# Designing a minibinder for a VapC family toxin

The target is a type II toxin-antitoxin system VapC family toxin from Cyanophyceae, possibly a single domain of it.

Target sequence: MKVLFDTSVLVAAFEVSHSRHSVCLPWLQRAQEKEIDGYLSTHTLAELYSVLTRLPVRPPISPPLAQRLVDSKLRLKSGNHKRFLLV

Starting binder: SREERRREERMVELGEKMEREGRLSEADLDEVVRLLEQMSRREAERVARRLRREGISEEFIRWVIIIANPLLPN

Predicted structure:
Amino acid sequence: MKVLFDTSVLVAAFEVSHSRHSVCLPWLQRAQEKEIDGYLSTHTLAELYSVLTRLPVRPPISPPLAQRLVDSKLRLKSGNHKRFLLV
Amino acid sequence: SREERRREERMVELGEKMEREGRLSEADLDEVVRLLEQMSRREAERVARRLRREGISEEFIRWVIIIANPLLPN
Repeated sequence: MKVLFDTSVLVAAFEVSHSRHSVCLPWLQRAQEKEIDGYLSTHTLAELYSVLTRLPVRPPISPPLAQRLVDSKLRLKSGNHKRFLLV
Repeated sequence: SREERRREERMVELGEKMEREGRLSEADLDEVVRLLEQMSRREAERVARRLRREGISEEFIRWVIIIANPLLPN
């Protein structure tokens, strides 16, 4: 099954205190475990970086740290734009 | 394990510093990130529970959980 993840779903999956966390996290986990084929666009990726740096956490997540998080959590391989796989 | 206990105790020390001083240095932040990157999801959740028992702020604990990458299996 192929699933396109948008920014809101990814943010909810990353943020434990998000009201939709328990609904969104399992979907991302299924993509990470290759039970489904997860995709996101480069636009969604850029928005995710922006959201992470603005989260109300202490200390604030810096841009370099946000890049590390996205790289480690999503482990995406892109063959063509608008098509990413989580590994 | 001994390494997991060492990481947990160090995280408590850094969390207490954040609570006491309201900030961490760049070196402290790099250390926290390195410790969290070595943890499994289960280990990070255990550390988060320990930090909560020690009275560390939820804002820092949220930061810890996000950094520890609980979405990746170990």

All structures and binding effects described here are computed, not measured.

## 1. Helix 2 and the tail

What does Q38R + P70I do to the starting binder? It is predicted to stabilize the complex and becomes the reference. In the binder's C-terminal tail, Pro70 only grazes the target, whereas Ile70 packs against the target's Phe14, Leu52, Leu69 and Lys73, and its backbone hydrogen-bonds to Lys73. Position 38 makes no lasting contact either way, so the new hydrophobic packing is the likelier cause.

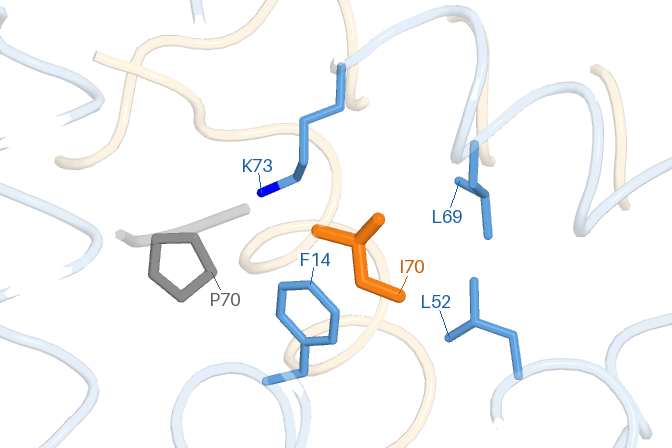
P70I near target Phe14, Leu52, Leu69 and Lys73, with the old side chain gray, the new one orange and target residues blue. Only one of the repeated predictions is pictured each time, with dashes for its possible hydrogen bonds; the text goes by what most predictions agree on, which may be fewer bonds.

## 2. Position 29

How does L29K fare in helix 2? The complex is predicted to be stabilized, making this candidate the reference. Leu29 packs on the target's Pro59. Lys29 keeps that contact, reaches Leu65 and hydrogen-bonds to the backbone of Pro60. Lysine probably suits the site because its long carbon chain can pack while its amine donates a hydrogen bond.

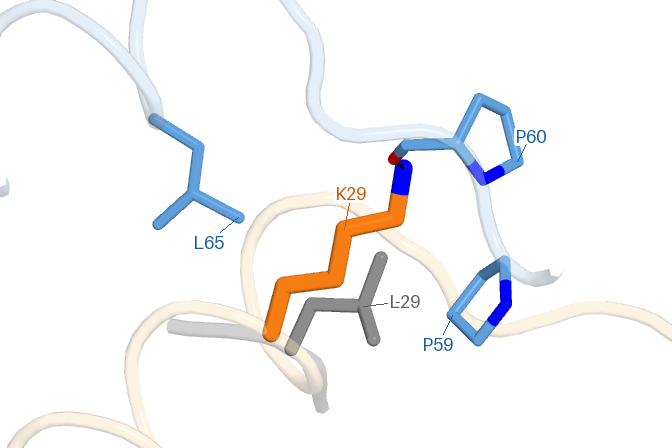
L29K with target Pro59, Pro60 and Leu65.

## 3. Positions 26 and 70

What follows from E26D + I70T? The pair is predicted to destabilize the complex greatly. The shorter Asp26 loses Glu26's hydrogen bond to the target's Ser62. Smaller and more polar than isoleucine, Thr70 keeps the target's Leu69 but loses Phe14 and a backbone hydrogen bond to Gln32. Either loss could matter.

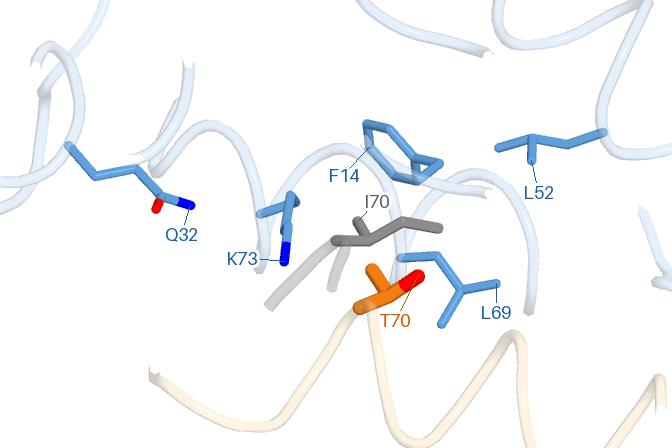
I70T with target Phe14, Gln32, Leu52, Leu69 and Lys73.

## 4. The face of helix 4

What happens with E59R + R62E + W63I + I66R? Strong destabilization is predicted, and no reliable binding arrangement emerges. In the reference, Glu59 and Arg62 form salt bridges with the target's Arg58 and Glu15, so both reversals would bring like charges together. The candidate also shrinks Trp63, which covers target residues 57 to 59 and Leu65, and puts a charge where Ile66 packs on the target's Phe14.

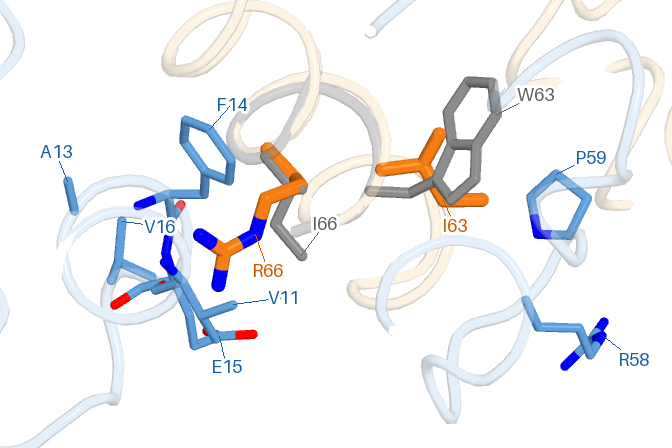
W63I + I66R laid onto the earlier pose, near target Phe14, Glu15, Arg58 and Pro59.

## 5. Positions 62 and 71

Where does R62K + L71E lead? Predicted stability is about unchanged, and the reference stays. Lys62 preserves the salt bridge to the target's Glu15 and adds a hydrogen bond to Ser17. The binder shifts, with Glu71 lying against the target's Leu25 where Leu71 touched Leu69 and Arg83. Gains and losses elsewhere seem to cancel.

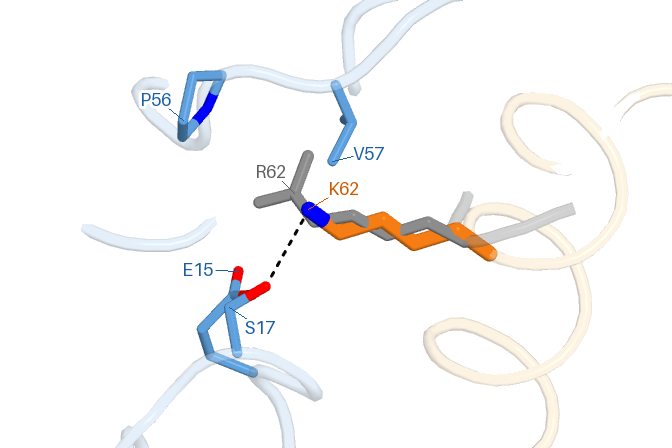
R62K with target Glu15, Ser17, Pro56 and Val57.

## 6. Helix 1, helix 4 and the tail

What comes of M18F + R62H + W63F + L71D? Together they are predicted to stabilize the complex, and all are carried into the new reference. Phe18 packs on the target's Arg58 and Pro59, as methionine did. His62 replaces the salt bridge to Glu15 with a hydrogen bond. Phe63 gives up tryptophan's hydrogen bond to the Pro59 backbone but packs on a nonpolar patch of Pro59, Ile61 and Leu65.

The binder also shifts. Its Asp71 meets the target's His21, its Glu37 and Arg41 engage Ser72 and Gln29, and its Ile70 leaves Phe14 and Leu69. No single substitution can take the credit.

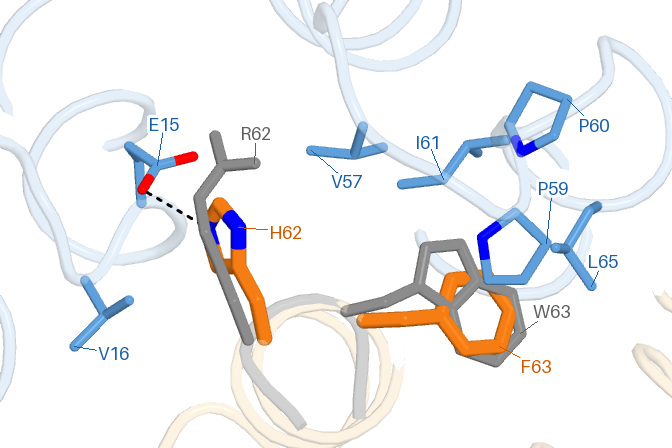
W63F + R62H near target Glu15, Pro59, Ile61 and Leu65.

## 7. Positions 56 and 59

What is the effect of I56L + E59D? Predicted stability barely moves, so neither is kept. The binder's loop position 56 has no sustained target contact with either side chain. Asp59, though shorter than glutamate, retains the packing and salt bridge with the target's Arg58.

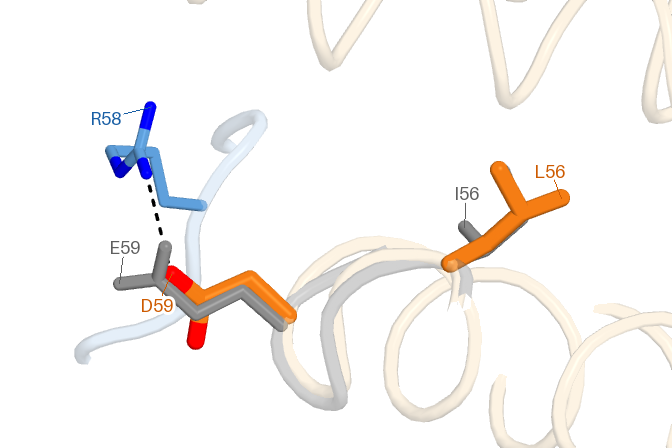
E59D + I56L with target Arg58.

## 8. Positions 18, 24, 37 and 68

How does the binder take F18M + L24M + E37Y + A68M? The candidate is predicted to destabilize the complex severely, leaving no dependable pose. In the reference, Phe18 and Leu24 pack on the target's Pro59, Glu37 hydrogen-bonds to Ser72, and the Ala68 backbone bonds to Lys73. Methionine at 18 served in earlier references, so crowding by Tyr37 or Met68 is a more plausible explanation, though unproven.

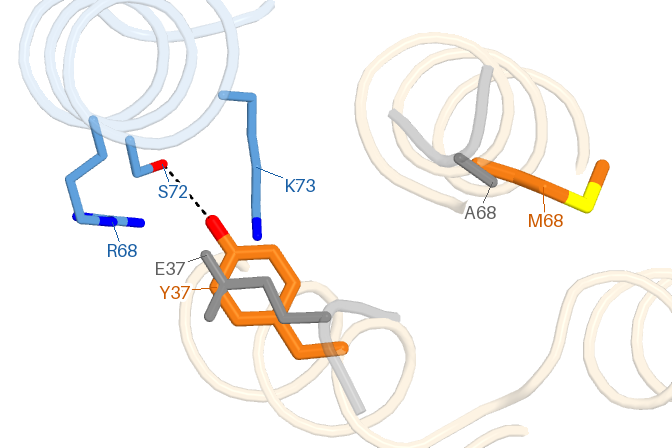
E37Y + A68M with target Arg68, Ser72 and Lys73.

## 9. Position 59

What does E59D do alone? It is predicted to leave stability essentially unchanged and is not adopted. Both acids pack on the target's Arg58 and form a salt bridge with it, suggesting that charge matters more here than length.

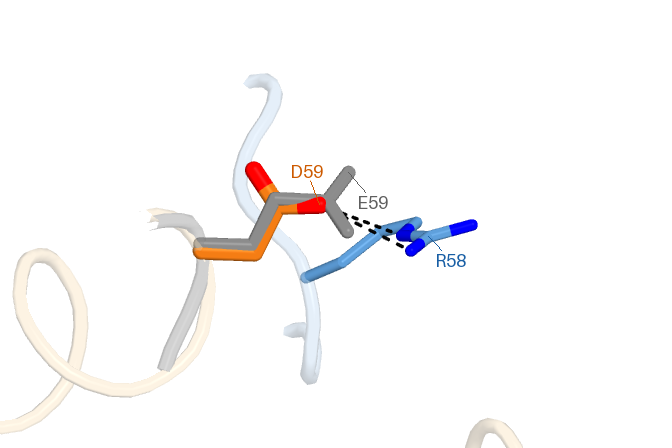
E59D with target Arg58.

## 10. Positions 59 and 73

And E59D + P73N? This pair is predicted to destabilize the complex. Asp59 still pairs with the target's Arg58 and is neutral alone, which points to P73N in the tail. Pro73 has no lasting contact, while Asn73 hydrogen-bonds to the target backbone at Ser72, Lys73 and Arg75. However, the binder shifts, its Glu37 loses Ser72 and its Ala68 loses Lys73. The new bonds apparently do not repay that rearrangement or the loss of proline's rigidity.

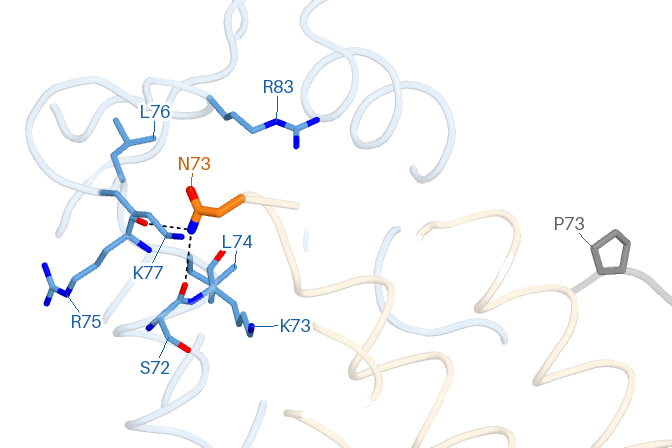
P73N near target Ser72, Lys73, Arg75 and Lys77, with the old binder laid onto the new pose.

## 11. Position 65

What does I65W bring to helix 4? A large destabilization of the complex is predicted. Both side chains pack on the target's Val16, so the bigger ring gains no new partner, and the binder's Arg41 loses its contacts with Gln29 and Glu33. Bulk may disturb the fit, although the local contacts do not explain so large an effect.

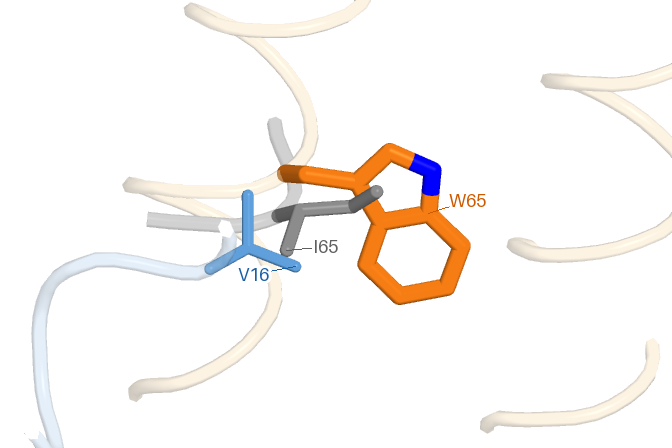
I65W with target Val16.

## 12. Positions 18, 24, 41 and 70

What results from F18M + L24I + R41L + I70A? The set is predicted to destabilize the complex markedly. Ile24 still packs on the target's Pro59, but Met18 keeps only Arg58. In helix 3, Leu41 loses arginine's salt bridge to the target's Glu33 and its packing on Gln29. Ala70 merely brushes Lys73, without Ile70's backbone bond to His21. The pose shifts, and the blame cannot be divided.

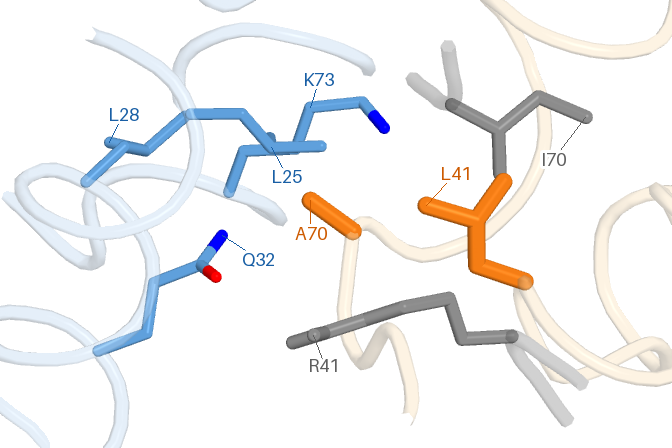
I70A + R41L near target Leu25, Leu28, Gln32 and Lys73, with the old binder laid onto the new pose.

## 13. Positions 29, 30, 59 and 69

How does K29M + D30V + E59H + N69F turn out? It is predicted to destabilize the complex heavily, with no trustworthy pose. Asp30 hardly meets the target, but the other positions all hold polar contacts. Methionine cannot supply Lys29's hydrogen bond, and histidine lacks Glu59's negative charge. In the tail, Asn69 sits against the target's Phe14, Leu28 and Lys73 and hydrogen-bonds to Gln32, a bond that a phenyl ring cannot reproduce.

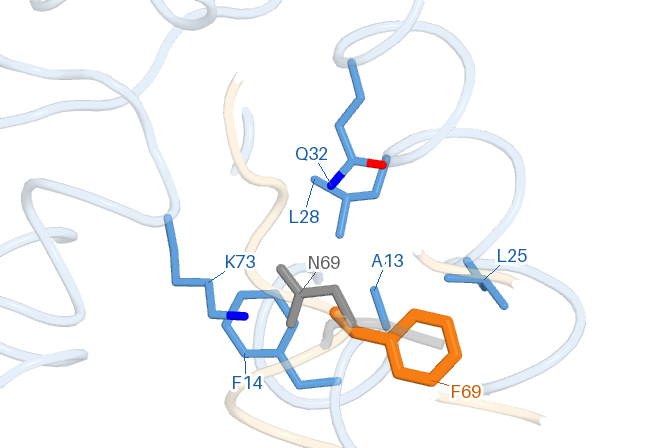
N69F near target Phe14, Leu28, Gln32 and Lys73.

## 14. Positions 60 and 69

What about F60E + N69D? Sharp destabilization is predicted, and the binder's placement is uncertain. Phe60 only skims the target's Arg58, so a glutamate there may chiefly upset the binder's own packing. Asp69 matches asparagine in size, but lacks its side-chain hydrogen-bond donor and would place a charge beside the target's nonpolar Phe14 and Leu28.

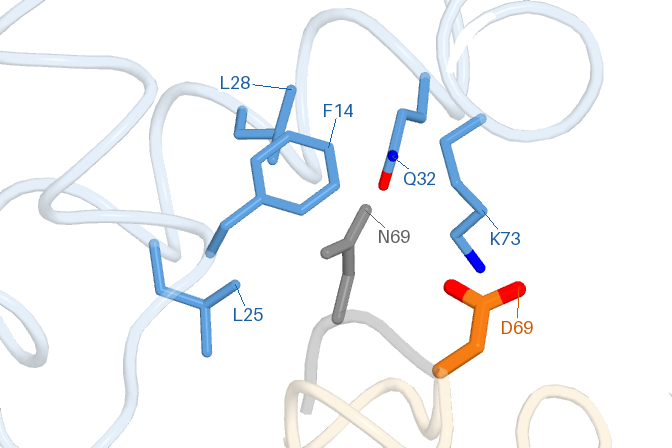
N69D laid onto the earlier pose, near target Phe14, Leu28, Gln32 and Lys73.

## 15. Positions 18, 29, 41 and 59

What does F18W + K29R + R41L + E59N yield? The complex is predicted to be greatly destabilized. Trp18 preserves the packing on the target's Arg58 and Pro59. Arg29, despite keeping the charge, loses Leu65 and the bond to the Pro60 backbone. Leu41 and Asn59 give up the salt bridges to the target's Glu33 and Arg58. These losses probably add up.

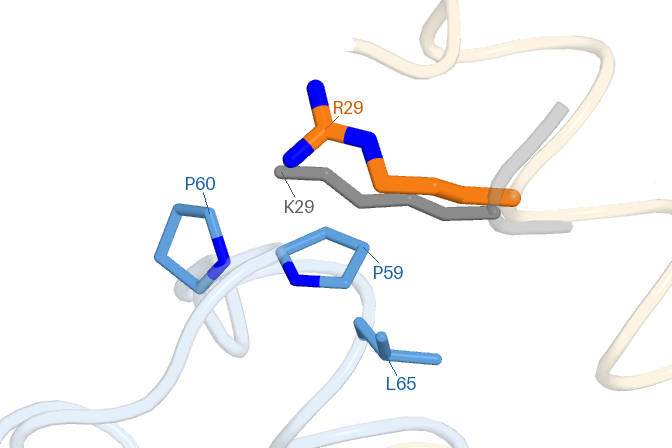
K29R with target Pro59, Pro60 and Leu65.

## 16. Positions 59 and 62

How does E59W + H62F compare? It is predicted to destabilize the complex drastically, and no convincing pose is found. Glu59 and His62 are polar partners for the target's Arg58 and Glu15. Bulky, largely nonpolar replacements would probably leave those charges unsatisfied.

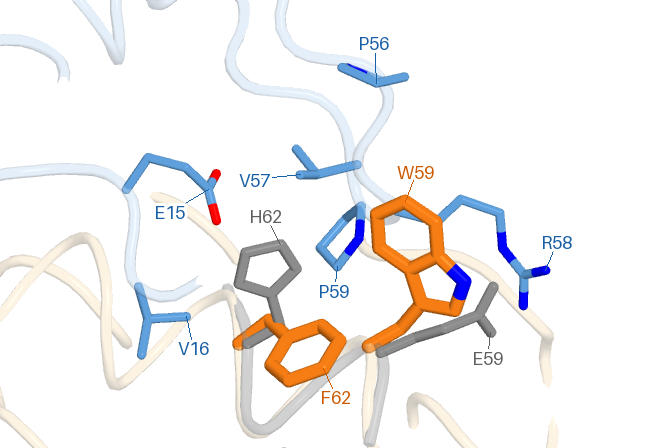
E59W + H62F laid onto the earlier pose, near target Glu15, Val57, Arg58 and Pro59.

## The final design and what the target favors

The best design is candidate 6, carrying M18F + L29K + Q38R + R62H + W63F + P70I + L71D. Its interface is modelled with confidence, and it is predicted to form a far more stable complex than the starting binder.

Final sequence: SREERRREERMVELGEKFEREGRLSEADKDEVVRLLERMSRREAERVARRLRREGISEEFIHFVIIIANIDLPN

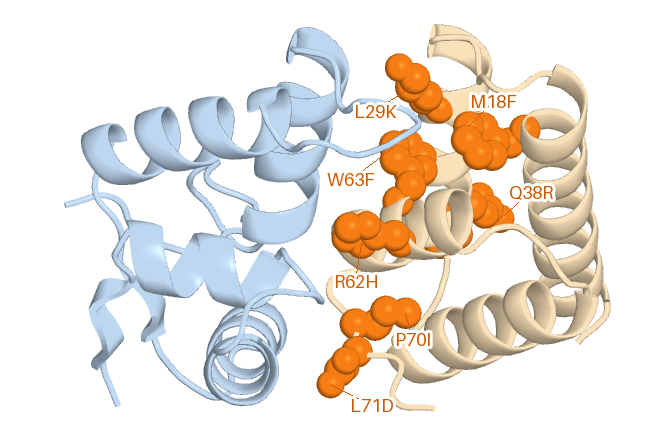
The final complex, with the target pale blue, the binder pale orange and side chains that differ from the start as orange spheres.

The predictions favor nonpolar packing around the target's Pro59, Ile61 and Leu65, supplied by the binder's Phe18, Leu24, Val33 and Phe63. Lys29 adds both packing and a hydrogen bond to the target backbone. Isoleucines at binder positions 65 and 67 cover the target's Val16 and Leu69.

Around that core, they favor matched polar partners: an acid at 59 for the target's Arg58, histidine or a basic residue at 62 for Glu15, Arg41 for Glu33, and glutamates at 26 and 37 for Ser62 and Ser72. In the tail, they favor a neutral amide at 69, isoleucine at 70 and proline at 73. Most of these preferences come from combined substitutions and are therefore tentative.

The predictions argue against reversing or removing the paired charges, putting tryptophan at 65, shrinking residue 70, and adding tail hydrogen bonds at the expense of existing contacts.